# A minibinder against a surface-adhesin protein E-like domain

The target was a surface-adhesin protein E-like domain-containing protein from Pseudomonadota.

Target sequence: MHKIFYLSVFFFLFPSHVFSEWNVIAENEEAKIFVDPGSIRKVDKGVKSIWALKNFKKDNRKINSRQFKLEFDCENDEFRRMIRVSFSGHFSSGLPIKDYFKPEDWRSIDDDELFKALFQKTCKKIN

Starting binder sequence: NELIEAAAKLVRMHLEALRDIDRNPDRYSPEEIKETLEGRIDSLTRFLRRATGEAKEFPDEEDDD

Predicted complex (target, then binder):
């Protein structure tokens, strides 16, 4: 009965040993997209996951950053968002405004300029 | 207030933990831990929306961002 409480405390004790690294990889007029390259994982045949951060440039937005866990189908040139959390500040600062943990349907990478650039970085290592 | 700030910090810490699990695949990290972290983030985020007076209607949120 006490295991759930210990798991919560245990996770809080470990964060001091992990350094978050966000590398910018693409940008357009609306936002910069950053990646955590150490988070890349093969999750199925031809499918990789990665964590990314989209940081919006405009100052008068209610949401100024969004963190994602994405999957890329490197064989079919598709992506889907597995996790999304939107924040009021830049770089996941401020208040979390909205979250989604339900995976989306697969979409073509041609639908999004920034995620297409992320796809090329994430899937490049398959070759 | 301080409670709101603490809850926001906990969301960020839980999200960092989810990312750390994927960064360090050699650790014992059962999938139920990931589900627990996601559930806590969702609960904290819902609490924060209510506590700060955020309306359910957010017309400026975009999926394709």

All structures and effects on binding described here were predicted by computation, and none was measured.

## The helices and the acidic tail

The first step combined p.Ala8Leu, in the binder's first helix, with p.Glu54Ala, in the loop after its second. Ala8 had grazed target Gly94, Leu95 and Pro96, and Glu54 had formed a salt bridge with target Lys62. Predicted affinity fell sharply, and the starting design was kept. The variant could not be placed reliably on the target. Leucine may have crowded a close approach, but its effect could not be separated from removal of the charge.

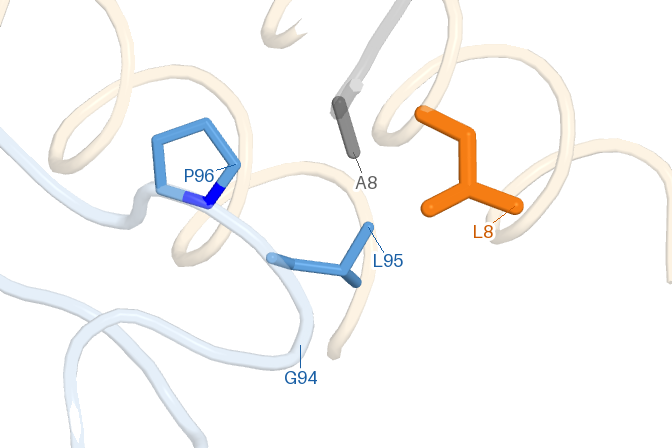
The p.Ala8Leu replacement, overlaid on the earlier pose, with the old side chain gray, the new one orange and target Gly94, Leu95 and Pro96 blue. Here and below, any dashes link polar atoms that lie close in one sampled model; only those that persist from model to model count as bonds in the text.

Next, p.Leu18Tyr changed a first-helix residue that rested against target Trp51. This variant was far less likely to bind, by the model, and was dropped. No dependable complex emerged, perhaps because the hydroxyl-tipped ring was too long or too polar for the site.

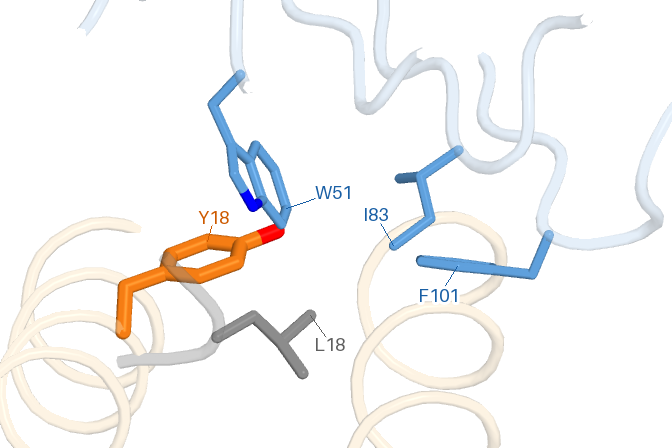
An overlay of p.Leu18Tyr on the earlier pose, beside target Trp51, Ile83 and Phe101.

In the binder's tail, p.Asp64Glu lengthened an acid that only brushed target Arg81. The ranking hardly moved, and the replacement was not kept. Glu64 found no lasting partner, suggesting that the extra reach offered little.

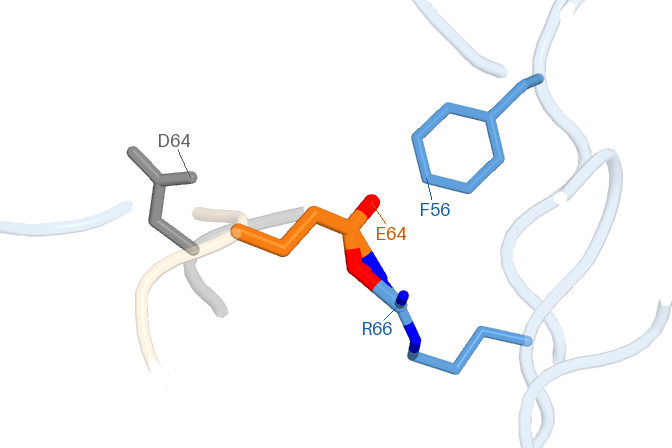
The two side chains of p.Asp64Glu in the new pose, with target Phe56 and Arg66.

In the second helix, p.Thr45Ile replaced a threonine that lay against target Pro96, Lys98 and Asp99 and hydrogen-bonded to Asp99. The change was predicted to strengthen binding and gave the best design so far. Ile45 kept all three neighbours without the hydrogen bond, while binder Ala8 settled against target Pro96 and several other contacts shifted. Isoleucine shares threonine's branching near the backbone, and its larger nonpolar surface probably suited the proline ring and nearby side-chain carbons.

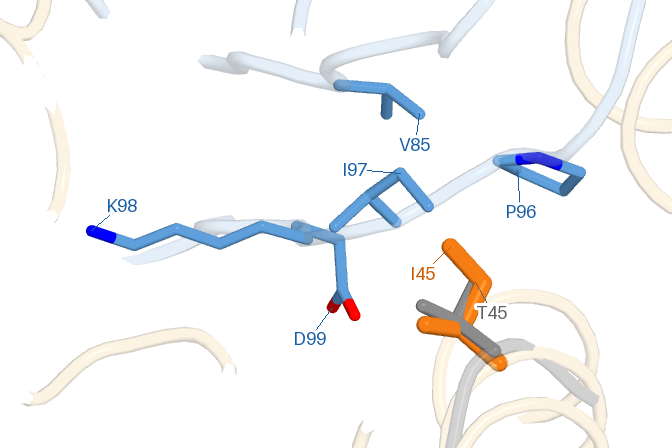
The p.Thr45Ile replacement against target Val85 and the stretch from Pro96 to Asp99.

## The turn between the helices, and the tail

Three replacements came together in p.Arg23Lys, p.Ser29Asn and p.Pro30Ala. Binder Arg23 had formed a salt bridge with target Asp36, touched Gly38 and Ser39, and made a backbone hydrogen bond to Arg41. Binder Ser29 and Pro30 had no regular partners. The variant ranked higher, and all three were carried forward. Lys23 retained the salt bridge and both small neighbours, positions 29 and 30 stayed out of contact, and binder Arg12 gained contacts with target Phe87 and the Ser92 backbone. These shifts did not reveal which replacement helped.

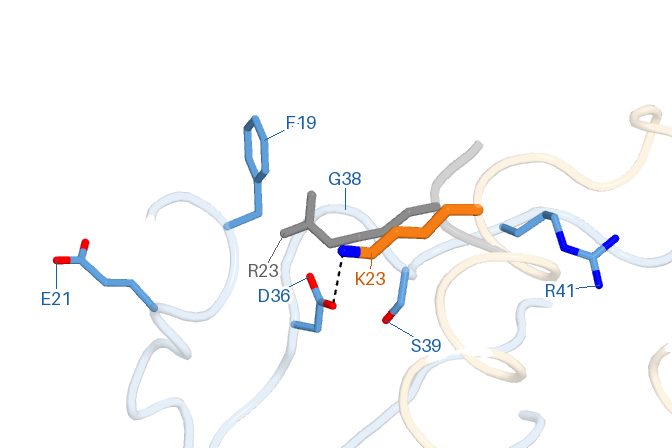
The p.Arg23Lys replacement near target Asp36, Gly38, Ser39 and Arg41.

The following step made p.Glu57Ile, p.Asp64Glu and p.Asp65Glu. Binder Glu57 had skimmed target Lys62, Asp64 now met target Phe56, Arg61 and Arg66, and Asp65 paired with target Arg81, Arg84 and Arg107. Predicted affinity stayed level, so nothing was adopted. Ile57 made no stable contact, and of these salt bridges only that from position 64 to target Arg61 survived, while binder Asp63 gained one with target Lys98. The tail seemed able to trade partners cheaply.

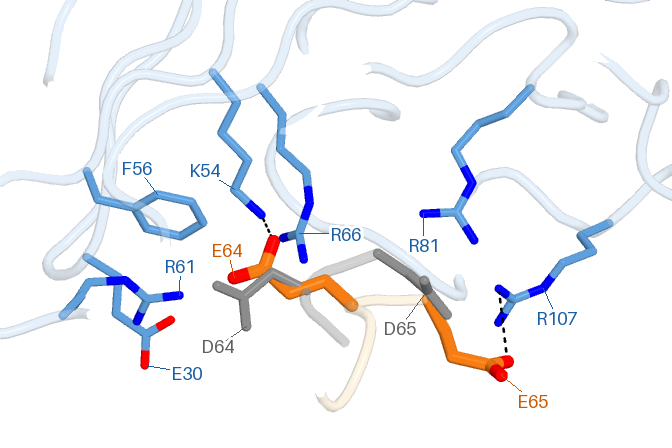
The p.Asp64Glu and p.Asp65Glu replacements among target Phe56, Arg61, Arg66, Arg81 and Arg107.

## Around target Trp51 and Arg41

The pair p.Leu18Phe and p.Lys34Arg altered both helices. Binder Leu18 had touched only target Trp51, while Lys34 sat near the like charges of target Arg41 and Lys69. Predicted affinity rose, making this the best design so far. Phe18 reached target Trp51, Ile83 and Phe101, and Arg34 had no persistent contact. The ring plausibly filled a hydrophobic patch without the burden of tyrosine's hydroxyl, although reduced repulsion at position 34 could also have contributed.

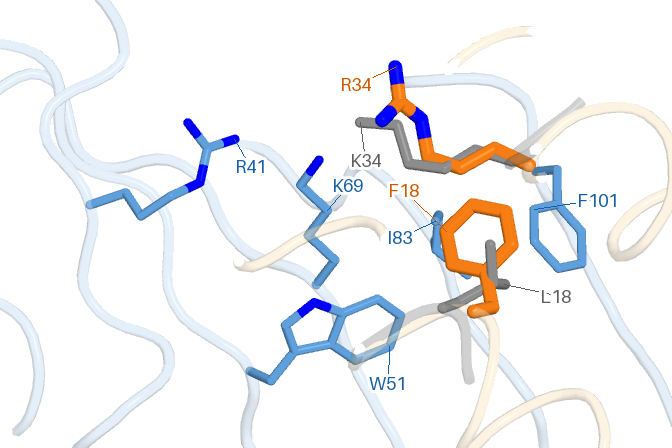
The p.Leu18Phe and p.Lys34Arg replacements with target Arg41, Trp51, Lys69, Ile83 and Phe101.

In the loop joining the helices, p.Pro25Trp replaced a proline that leaned on target Arg41. The variant ranked far lower and was discarded. Its position on the target was uncertain. Proline may have held the turn in shape, or tryptophan may have been too bulky.

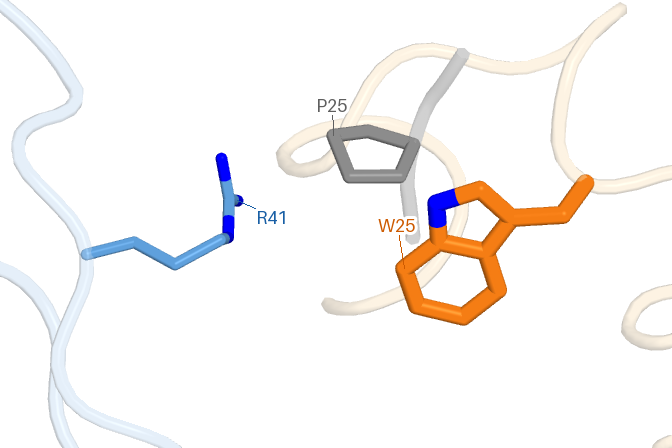
An overlay of p.Pro25Trp on the earlier pose, next to target Arg41.

Another step joined p.Glu16Pro, p.Glu54Asp and p.Glu57Ala. Binder Glu16 had lightly touched target Val18, Glu54 now lay against target Ile97, and Glu57 lacked a regular partner. The set was predicted to weaken binding greatly and was rejected. No reliable complex remained to inspect. Proline was the likeliest cause, since it interrupts backbone hydrogen bonding within a helix, but it was not tested alone.

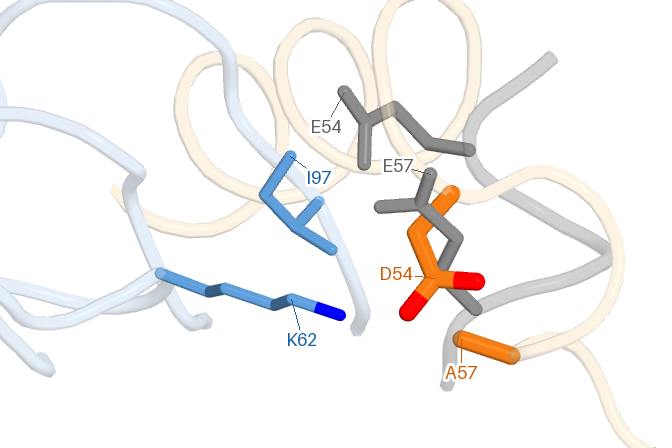
The p.Glu54Asp and p.Glu57Ala replacements overlaid on the earlier pose, with target Lys62 and Ile97.

## Along target Pro96 to Phe101

With p.Phe18Tyr and p.Ile45Leu, one step changed both the ring contacting target Trp51, Ile83 and Phe101 and the side chain covering target Pro96, Lys98 and Asp99. The result was predicted to bind worse, so binder Phe18 and Ile45 stayed. Tyr18 lost target Phe101, and Leu45 lost target Lys98. A poorly accommodated hydroxyl would fit both tyrosine variants, though leucine's different branching may have shared the blame.

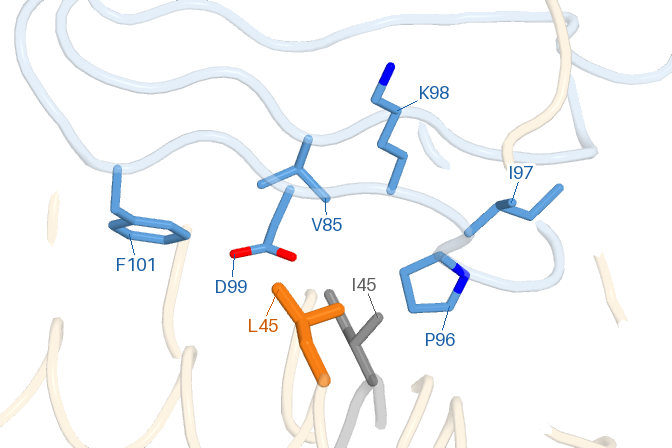
The p.Ile45Leu replacement beside target Pro96, Lys98, Asp99 and Phe101.

On the second helix, p.Glu38Asn shortened and neutralized a side chain lying against target Phe101. Predicted affinity fell steeply, and glutamate was retained. The model found no convincing arrangement for the complex. Asparagine may have been too short to cover the ring, and it also favors helices less than glutamate does.

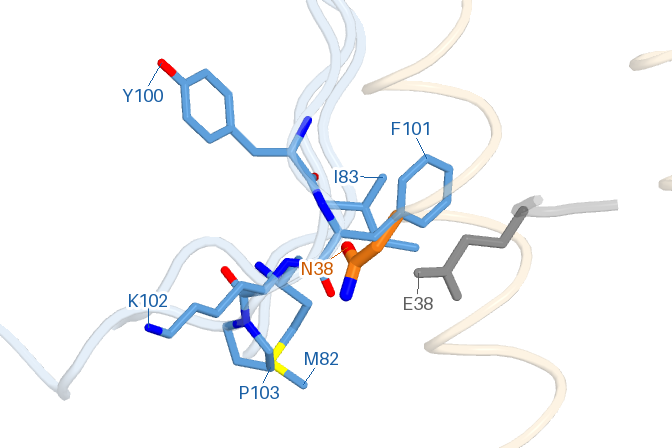
An overlay of p.Glu38Asn on the earlier pose, near target Ile83, Tyr100 and Phe101.

## The tail and the second helix

The tail then received p.Glu61Phe and p.Asp64Glu. Binder Glu61 had grazed target Lys98, while Asp64 now formed salt bridges with target Arg81 and Arg84, close to the like charge of target Glu104. The variant ranked about the same and was set aside. Phe61 found no settled contact, and Glu64 only brushed Arg81, suggesting that those bridges had little net value.

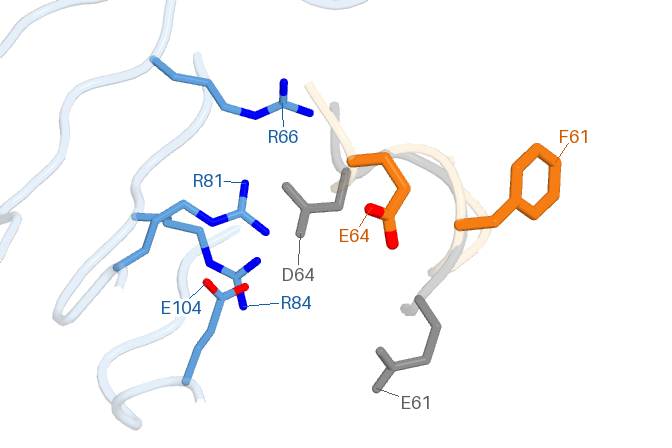
The p.Asp64Glu and p.Glu61Phe replacements with target Arg66, Arg81, Arg84 and Glu104.

The replacement p.Glu38Lys reversed the binder's charge beside target Phe101. By the model, this design was less likely to bind, and it was not kept. Lys38 still touched the ring, but binder Asp22 and Asp42 lost packing against target Lys69 and Asp99, respectively. Lysine's long, helix-compatible chain may explain why it cost less than asparagine, while its positive charge may have suited the site less than glutamate's negative one.

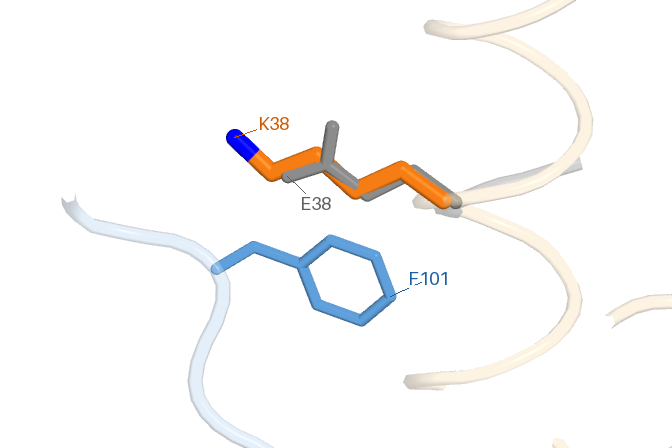
The p.Glu38Lys replacement beside target Phe101.

Beyond the second helix, p.Glu54Met put a nonpolar chain in place of an acid touching target Ile97. Predicted binding was essentially unchanged, and glutamate stayed. Met54 reached target Leu95 as well as Ile97, so neither the charge nor the added contact appeared decisive.

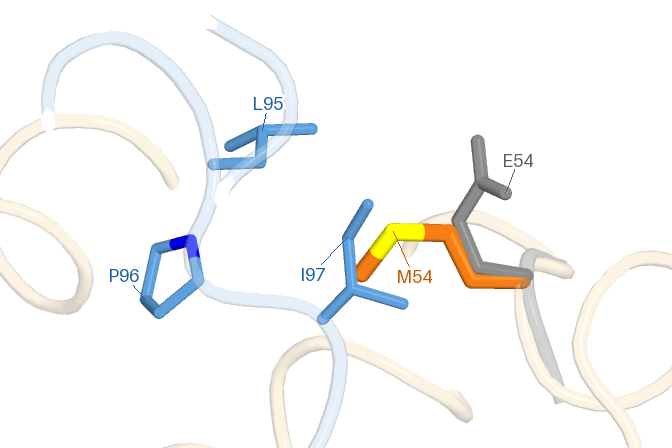
The p.Glu54Met replacement with target Leu95, Pro96 and Ile97.

A further step combined p.Glu61Phe, p.Asp64Glu and p.Asp65Glu. Binder Glu61 had skimmed target Lys98, and Asp64 had paired with target Arg81 and Arg84. Binder Asp65 had touched target Phe56, with a salt bridge to Arg61 and a backbone hydrogen bond to Lys54. The ranking held steady, and none was adopted. Phe61 met target Ile63, Glu64 lost its partners, and Glu65 kept the backbone bond but approached the negative charge of target Asp112. The tail's exact arrangement again seemed unimportant.

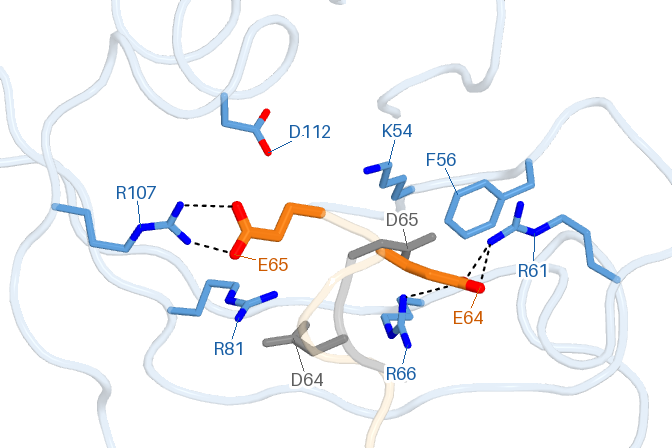
The p.Asp65Glu and p.Asp64Glu replacements near target Lys54, Phe56, Arg61, Arg81 and Asp112.

The pair p.Glu61Phe and p.Asp65Glu left binder Asp64 intact, changing only the residue near target Lys98 and the one contacting target Lys54, Phe56 and Arg61. This variant was predicted to bind about as well as the best design so far, which was retained. Phe61 grazed target Arg84, and Glu65 paired with target Arg81, consistent with a mobile tail among several positive charges.

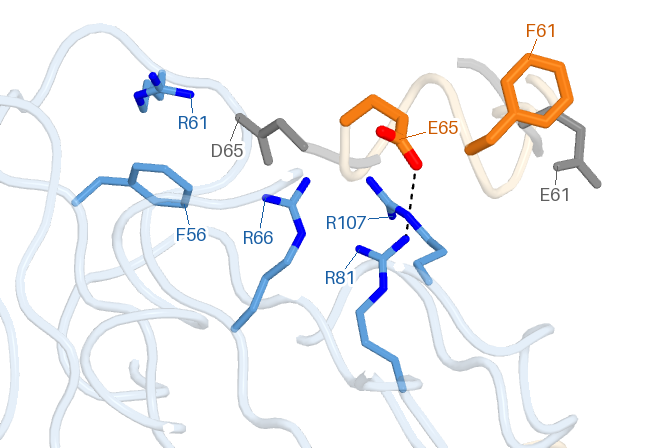
The p.Asp65Glu and p.Glu61Phe replacements with target Phe56, Arg61, Arg66, Arg81 and Arg107.

## The turn and the helical faces

The replacements p.Pro25Glu, p.Ile45Asn and p.Asp63Glu spanned turn, helix and tail. Binder Pro25 had touched target Arg41, Ile45 had covered target Pro96, Lys98 and Asp99, and Asp63 had paired with that same lysine. The combination ranked much lower and was dropped. It yielded no trustworthy complex. Losing the proline or the nonpolar surface at position 45 would each fit earlier steps, but their effects were not separated.

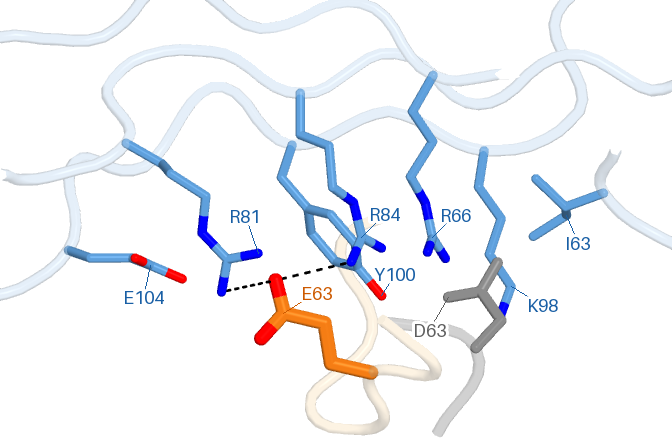
The p.Asp63Glu replacement among target Arg81, Arg84, Lys98 and Tyr100.

In the first helix, p.Leu15Met accompanied p.Asp22Pro. Binder Leu15 had nestled among target Trp51, Gln67, Val85 and Phe87. Binder Asp22 had made a salt bridge with target Lys69, a hydrogen bond to Trp51 and a backbone hydrogen bond to Arg41. The pair was predicted to bind far worse and was rejected. No binding geometry could be assigned with confidence. Proline removed the carboxylate and probably distorted the helix, leaving methionine's own effect unknown.

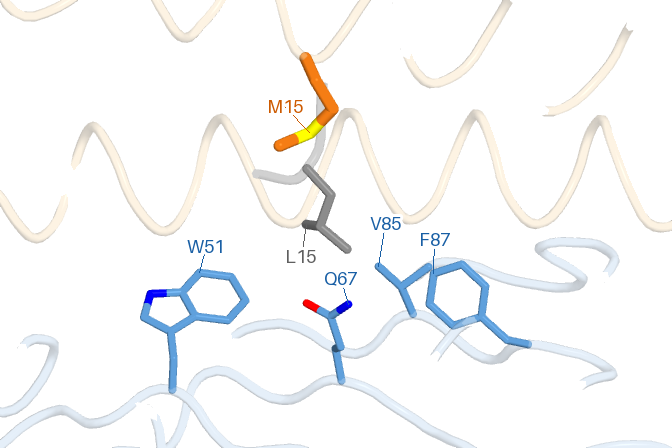
An overlay of p.Leu15Met on the earlier pose, among target Trp51, Gln67, Val85 and Phe87.

## The interface as a whole

The best design overall carried p.Leu18Phe, p.Arg23Lys, p.Ser29Asn, p.Pro30Ala, p.Lys34Arg and p.Thr45Ile. It ranked far higher than the start, and its interface was predicted with confidence.

Final binder sequence: NELIEAAAKLVRMHLEAFRDIDKNPDRYNAEEIRETLEGRIDSLIRFLRRATGEAKEFPDEEDDD

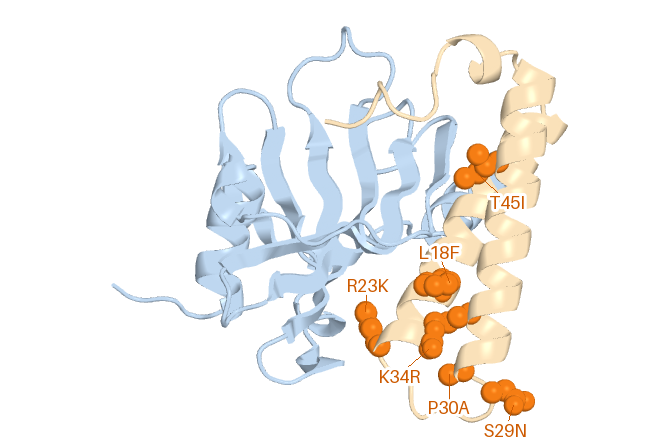
The whole final complex, with the target pale blue, the binder pale orange and side chains that differ from the start as orange spheres.

The predictions favored a binder that covered two largely nonpolar patches. At one, binder Leu15 and Phe18 shared target Trp51 and extended to Val85, Phe87, Ile83 and Phe101. At the other, binder Ala8, Val11, Ile45 and Leu48 gathered around target Pro96. Branched, nonpolar Ile45 was the only improvement isolated by a single replacement. Around these patches, the favored design kept Pro25 in its turn and Glu38 against target Phe101, with Asp22 paired to target Lys69 and Lys23 to target Asp36.

The predictions disfavored tyrosine at binder position 18, tryptophan at 25, and asparagine or lysine at 38. Combinations that put proline into the first helix, enlarged Ala8 or replaced Ile45 also ranked lower. Replacements confined to the acidic tail rearranged salt bridges with little effect on predicted affinity, so the model's preferences lay mainly in the two helices and the turn between them.